# Substitutions in a nanobody against an IrrE N-terminal-like domain-containing protein

The target is an IrrE N-terminal-like domain-containing protein, possibly a single domain of it: MNIPLRVRNLVARHDTSDPYRIAKELNCSVYFLDLPSTVNGFWKRTLRRRTIAINKNLPEWQQAAVLCHELGHIVCHGRYTAFSMRNVSYSNTRIEREADEFATYLMAYRYNLDEYYVSQFLSEGWRT

The starting nanobody, numbered sequentially like the target, is: QWQLVESGGGLVQAGGSLRLSCTASGFTSIILFMGWYRQTAGNEREWVAFINILGKANYADSVKGRFTISRDNAKNTVYLQMNSLKPEDTAVYYCATAGLIWSFRLSWGQGTPVTVSS

Predicted structure:
């Protein structure tokens, strides 16, 4: 999956890189909940609503990163989360890696880092 | 191999001040966030303050107005100026950094203990 292209298209479509504005544009409800320190956040679909929960005990920058990660699932994996939980062609590791990559490219807009730099940075990270 | 080295902890009287520092070395990529967590015995670590590479600082409510975070990007060093210290600030203070790798996992220092006596 071309994650950088997905992020670029999302930012262009909504004319913003602010993940909170993007969530609103996608009709996602964002809640800040008191969650255990081992849980950063999650998303779920109930009926026709998409809800994103973010751990309220995280610093602001990490809350934004968690939101970007959950948006990655919604944008890239929404079909498989709602209807294909038994689809073995998708592993949790791959799905989580793609969501992390999505969050990385989207958060990079906040710091004016271009895609080439991010791709080099992620290439180094994969080796660890 | 990367390394985080904290210094500046110690024993101080209530109302006093300490300045913590943490230097990151051996990182091969940009460190977007530098900051501090603290931990008291029997409790989970809690974040204290973070500062991003652009110099924007965020503080936990319990330390706002008393603590000031700053960073020197050329030295990959973060500082925490702790003023008007209270016994409740007694904890082990951990330096924490985050880059873009795997979307913001924290790298931790070894911790520097701070004790504030009444």
């Amino acid at each position: 999956m071309n994650i950088p292209l997905r992020v670029r298209n999302l930012v262009a479509r909504h004319d913003t890189s602010d993940p909170y504005r993007i969530a609103k544009e996608l009709n996602c409800s964002v809640y800040f909940l008191d969650l255990p320190s081992t849980v950063n956040g999650f998303w779920k679909r109930t009926l026709r609503r998409r809800t994103i929960a973010i751990n309220k005990n995280l610093p602001e920058w990490q809350q934004a990163a968690v939101l970007c990660h959950e948006l990655g699932h919604i944008v890239c994996h929404g079909r498989y989360t709602a209807f294909s939980m038994r689809n073995v062609s998708y592993s949790n590791t791959r799905i989580e890696r793609e969501a992390d990559e999505f969050a990385t490219y989207l958060m990079a807009y906040r710091y004016n880092l271009d895609e080439y730099y991010v791709s080099q940075f992620l290439s180094e990270g994969w080796r660890t | 191999q990367w390394q985080l080295v904290e210094s500046g902890g110690g024993l101080v009287q209530a109302g006093g001040s300490l300045r913590l520092s943490c230097t990151a070395s051996g990182f091969t990529s940009i460190i977007l966030f530098m900051g501090w967590y603290r931990q008291t015995a029997g409790n989970e670590r809690e974040w204290v303050a973070f500062i991003n590479i652009l110099g924007k600082a965020n503080y936990a409510d319990s330390v706002k107005g008393r603590f000031t975070i700053s960073r020197d990007n050329a030295k990959n060093t973060v500082y925490l100026q702790m003023n008007s210290l209270k016994p409740e600030d007694t904890a082990v203070y951990y330096c924490a950094t985050a880059g873009l790798i795997w979307s913001f996992r924290l790298s931790w220092g070894q911790g520097t203990p701070v004790t504030v006596s009444s």

All structures and binding outcomes here are computational predictions, and none has been measured.

## W102Y

Replacing Trp102 in the nanobody's CDR3 with tyrosine has a neutral predicted effect. Neither version is placed reliably on the target, so there are no dependable contacts by which to judge the smaller aromatic side chain. The starting design remains the running best.

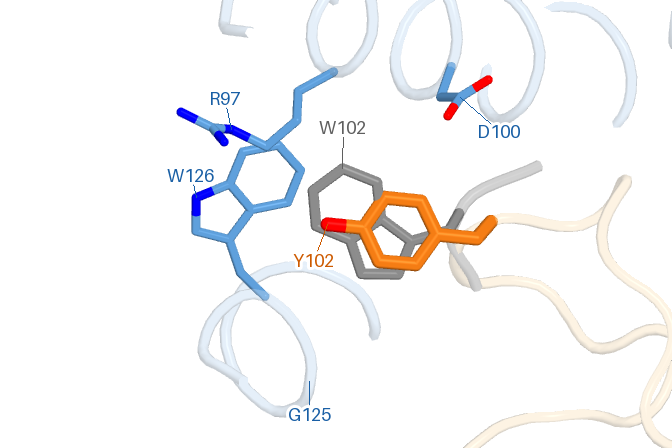
W102Y is shown with the old side chain in gray, the new one in orange, and target Arg97, Asp100, Gly125 and Trp126 in blue. The close-ups each come from a single predicted structure, whose polar contacts are dashed; a bond that most other predictions lack is treated as absent in the text.

## F33R

Arginine in place of CDR1 Phe33 gives a predicted loss. The substitution trades a hydrophobic ring for a flexible, positively charged chain, but both complexes are too uncertain to show why that hurts. Phe33 stays.

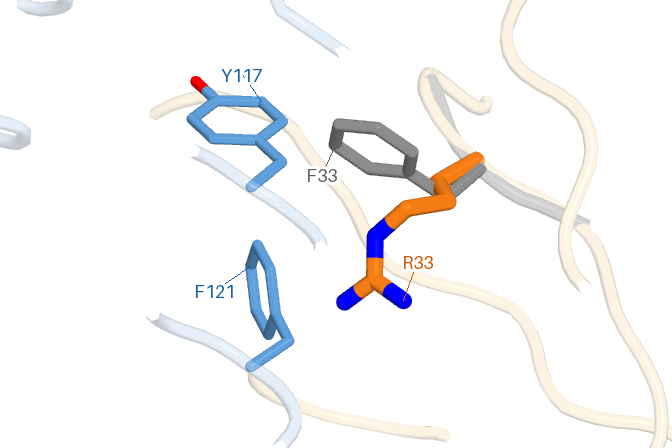
F33R is shown with target Tyr117 and Phe121, the old binder laid onto the new pose.

## F104T

Changing CDR3 Phe104 to threonine has a negative predicted effect. Threonine offers much less nonpolar surface, which may matter, although without a trustworthy binding mode for either design this is only a guess. The candidate is set aside.

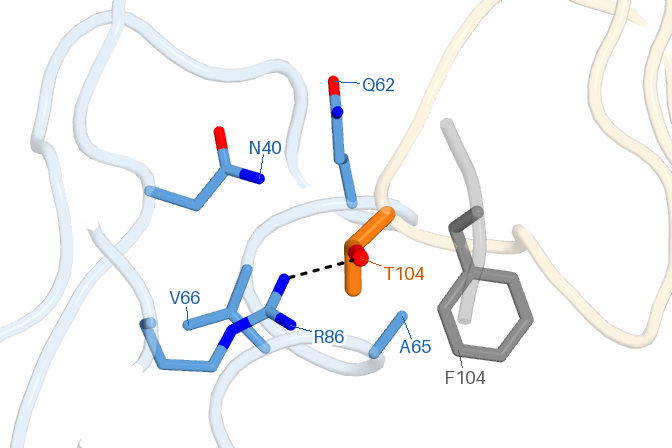
F104T is shown with target Asn40, Gln62, Ala65, Val66 and Arg86, the old binder laid onto the new pose.

## N58D

Swapping CDR2 Asn58 for aspartate brings a large predicted gain. The nanobody now adopts a well-defined position, in which Asp58 forms a hydrogen bond to the backbone of target Glu60.

Aspartate is nearly the same size as asparagine, but its charged carboxylate is a stronger acceptor for a backbone NH. That bond may help anchor CDR2, though the uncertain starting complex prevents a direct comparison. This candidate becomes the running best.

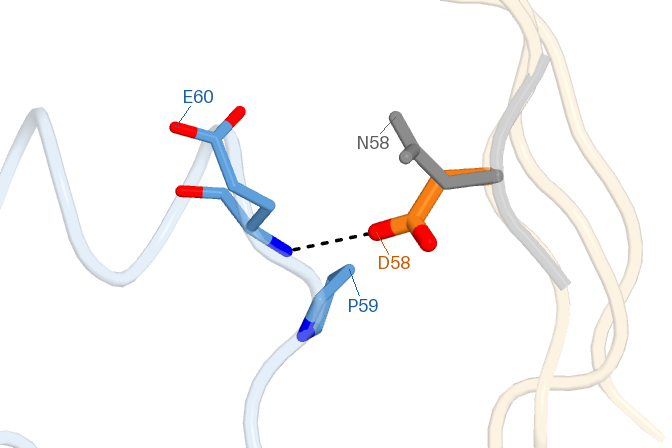
N58D is shown with target Pro59 and Glu60.

## S107N

With asparagine replacing CDR3 Ser107, the predicted effect is neutral. Neither side chain makes a persistent contact with the target, so exchanging one small polar residue for another plausibly leaves the interface undisturbed. The running best keeps Ser107.

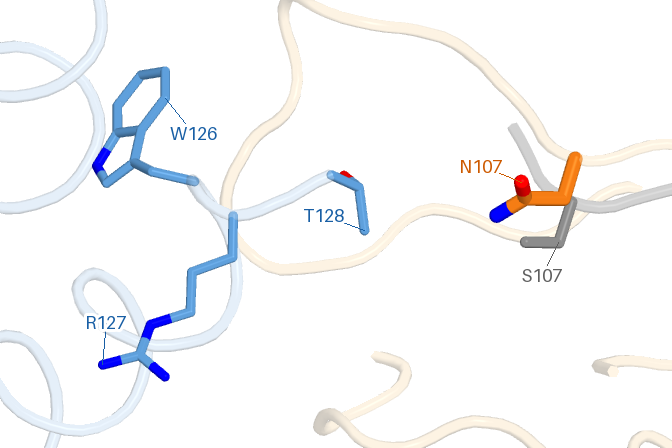
S107N is shown with target Trp126, Arg127 and Thr128.

## L100H

Putting histidine in place of CDR3 Leu100 produces a predicted loss. Leucine rests against target Thr104, Leu113 and Phe121, whereas histidine only grazes Phe121, Glu124 and Trp126. The nanobody also moves, separating its Ser29 from target Phe121 and its Leu32 from target Tyr111.

A flat, polar imidazole seems poorly suited to this largely hydrophobic patch, and the disturbance reaches as far as CDR1. Leu100 is retained.

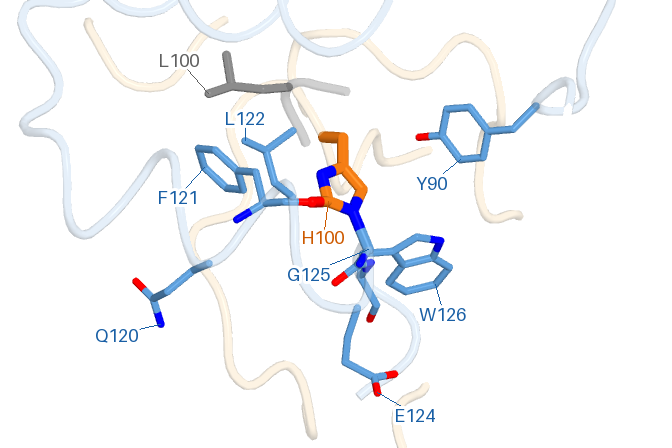
L100H is shown with target residues including Phe121, Glu124 and Trp126.

## F104G

The predicted effect of reducing CDR3 Phe104 to glycine is negative. In the running best, the ring lies against target Asn40, Ala65 and Val66, while glycine keeps no lasting contact.

The binding mode shifts as well. Nanobody Leu32 moves from target Tyr111 to Tyr117, and nanobody Phe33 from target Trp61 to Leu113. Nanobody Trp47 picks up target Trp61, while nanobody Ser29 leaves target Phe121. These new contacts apparently do not make up for those lost, and the candidate is dropped.

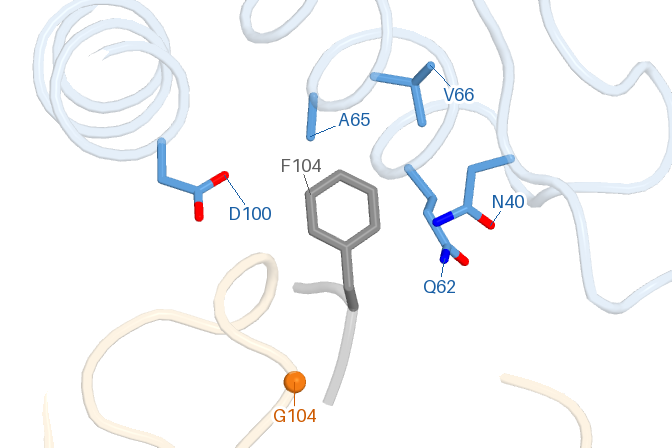
F104G is shown with target Asn40, Gln62, Ala65, Val66 and Asp100.

## F104E

Glutamate at the same position leads to a large predicted loss. Where Phe104 sits against target Asn40, Ala65 and Val66, this candidate has no reliable placement at all.

Burying a carboxylate beside alanine and valine would strip it of water without supplying a charged partner. Since threonine and glycine also fare worse than phenylalanine, the site probably favors a bulky hydrophobic group. Phe104 stays.

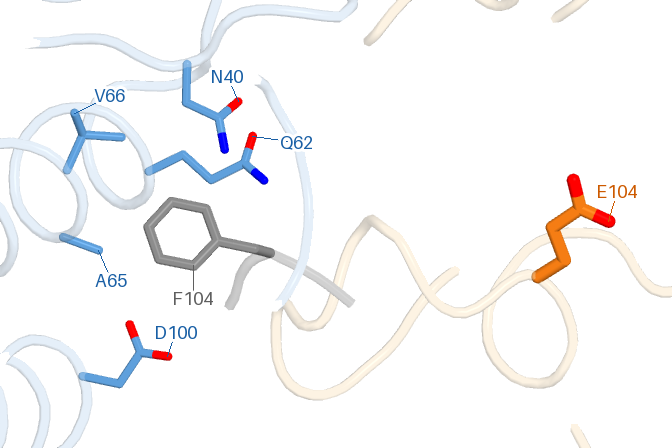
F104E is shown with target Asn40, Gln62, Ala65, Val66 and Asp100, the variant laid onto the earlier design's pose.

## I30G

Exchanging CDR1 Ile30 for glycine results in a predicted loss. Isoleucine presses against target Tyr117, but glycine only brushes Tyr117 and Phe121. The likely cost is the missing nonpolar surface against the tyrosine, perhaps together with a more flexible loop. Ile30 is kept.

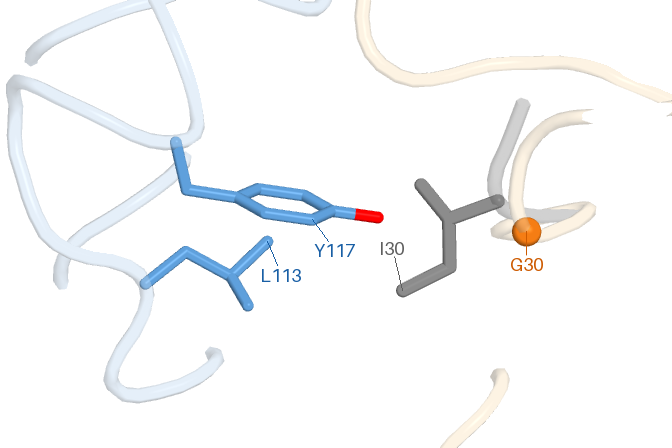
I30G is shown with target Leu113 and Tyr117.

## L100I

Isoleucine in place of CDR3 Leu100 yields no clear predicted gain or loss. It preserves the contacts with target Thr104, Leu113 and Phe121 and also reaches Tyr117.

Set beside the histidine result, this suggests that the patch needs aliphatic bulk but tolerates different branching. An added contact does not necessarily improve a design, and the running best keeps leucine.

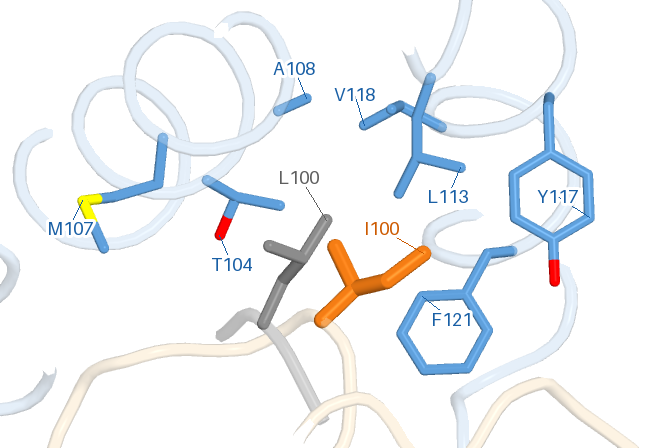
L100I is shown with target residues including Thr104, Leu113, Tyr117 and Phe121.

## G99W

Substituting tryptophan for CDR3 Gly99 has a strongly negative predicted effect. Glycine makes only glancing contact with target Trp126, and with tryptophan the complex is no longer well defined.

There may be no room for an indole, or the loop may need a backbone shape that glycine adopts most easily. The contacts cannot distinguish these explanations. Gly99 remains.

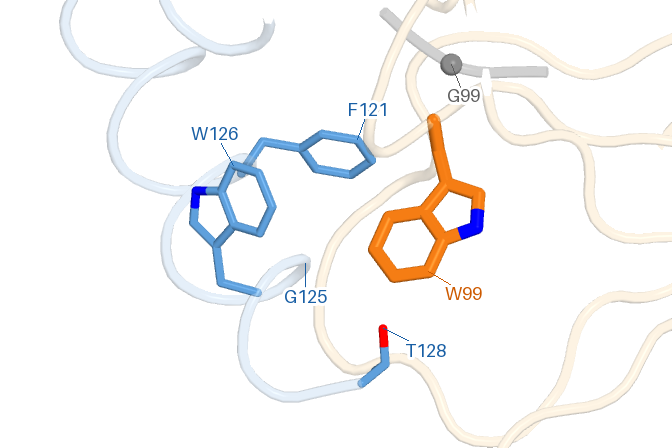
G99W is shown with target Phe121, Gly125, Trp126 and Thr128.

## N52D

Converting CDR2 Asn52 to aspartate gives a large predicted gain. Both residues lie against target Tyr111, so the contacts alone do not explain the difference. A carboxylate could be a better partner for the tyrosine hydroxyl, but no such hydrogen bond is evident in this candidate. The running best now carries N52D/N58D.

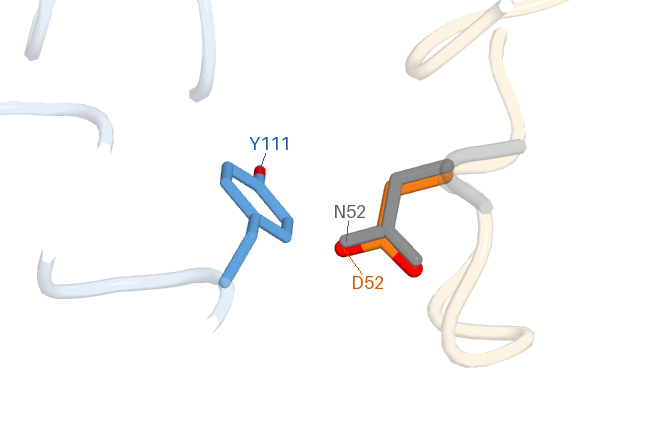
N52D is shown with target Tyr111.

## A98G

Trimming CDR3 Ala98 to glycine causes a large predicted loss. Alanine fits against target Trp61, which glycine hardly reaches. The nanobody repositions, bringing its Trp2 onto target Thr128 and its Phe27 onto target Phe121 and Glu124. Meanwhile, its Leu32 loses target Tyr111 and its Leu100 loses target Leu113.

Even a methyl group can evidently matter, perhaps by filling space beside the indole while restraining the base of CDR3. Ala98 is retained.

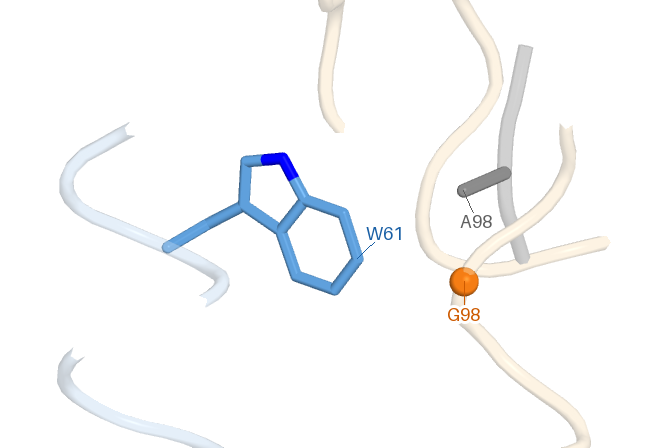
A98G is shown with target Trp61.

## F50Y

For tyrosine in place of CDR2 Phe50, the predicted effect is negative. Both rings contact target Pro59 and Trp61, leaving no obvious explanation. One possibility is that the added hydroxyl becomes partly buried without a hydrogen-bond partner. The running best keeps Phe50.

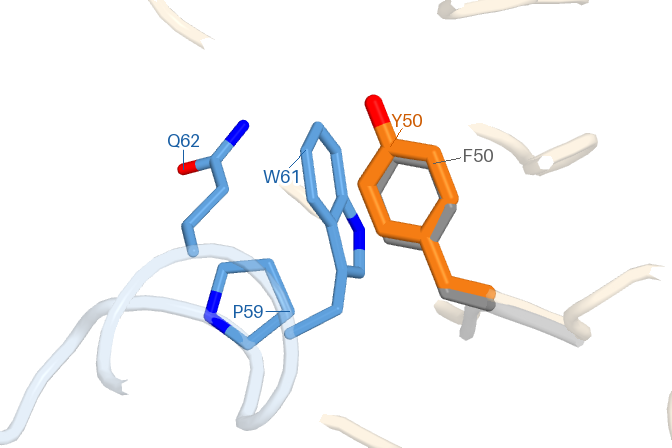
F50Y is shown with target Pro59, Trp61 and Gln62.

## W102R

Replacing CDR3 Trp102 with arginine has a positive predicted effect. Tryptophan sits against target Ala65 and Ala103, whereas arginine only skims target Gly125. The nanobody settles differently: its Asp52 now hydrogen-bonds to target Tyr111, its Ile53 meets the same tyrosine, and its Phe104 reaches target Thr104.

The benefit therefore seems indirect. Giving up a bulky ring for a side chain that is comfortable in water may let other residues seat better. The neutral tyrosine candidate retains a ring, although its different background limits the comparison. W102R is carried forward.

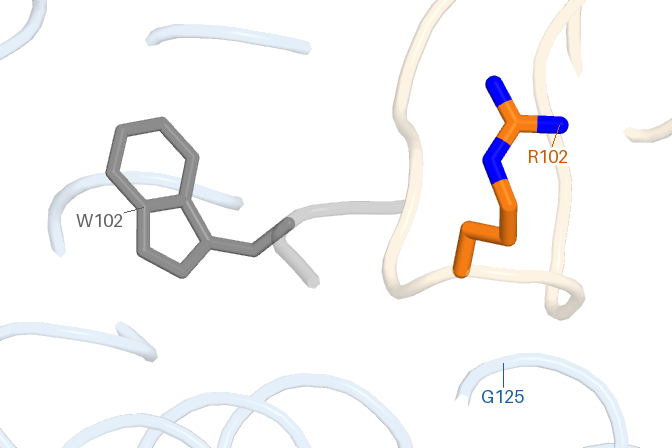
W102R is shown with target Gly125, the old binder laid onto the new pose.

## N52D/N58D/W102R

The best design overall combines N52D/N58D/W102R, with a large predicted gain over the start and a confidently modelled interface.

Its sequence is: QWQLVESGGGLVQAGGSLRLSCTASGFTSIILFMGWYRQTAGNEREWVAFIDILGKADYADSVKGRFTISRDNAKNTVYLQMNSLKPEDTAVYYCATAGLIRSFRLSWGQGTPVTVSS

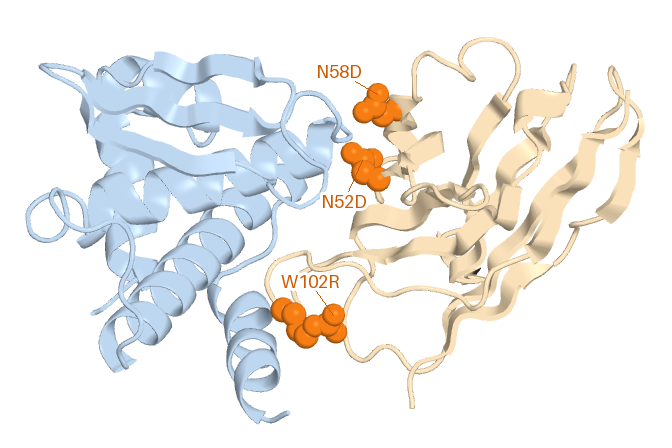
The whole final complex is shown with the target in pale blue, the nanobody in pale orange, and the side chains that differ from the start as orange spheres.

## What this target wants from a binder

The predictions favor hydrophobic coverage of the target's helices. In CDR3, this means leucine or isoleucine at position 100 against target Thr104, Leu113 and Phe121, and phenylalanine at 104 against target Ala65, Thr104 and Met107. Nanobody Phe33, Phe50, Ala98 and Leu106 gather around target Trp61. Nanobody Ile30 is preferred to glycine beside target Tyr117, with which it makes a backbone hydrogen bond in the final model.

In CDR2, the predictions favor aspartate at both 52 and 58, hydrogen-bonding to target Tyr111 and the Glu60 backbone, respectively. Arginine is preferred to tryptophan at nanobody position 102, apparently for the fit it allows elsewhere. The final model also has a salt bridge from nanobody Arg105 to target Asp100, and hydrogen bonds from framework Glu44 and Trp47 to target Ser37 and the Asn57 backbone, though no candidate tests these.

On the nanobody, the predictions argue against bulk at Gly99, glycine at 30, 98 or 104, polar or charged replacements at 33, 100 or 104, and an added hydroxyl on Phe50.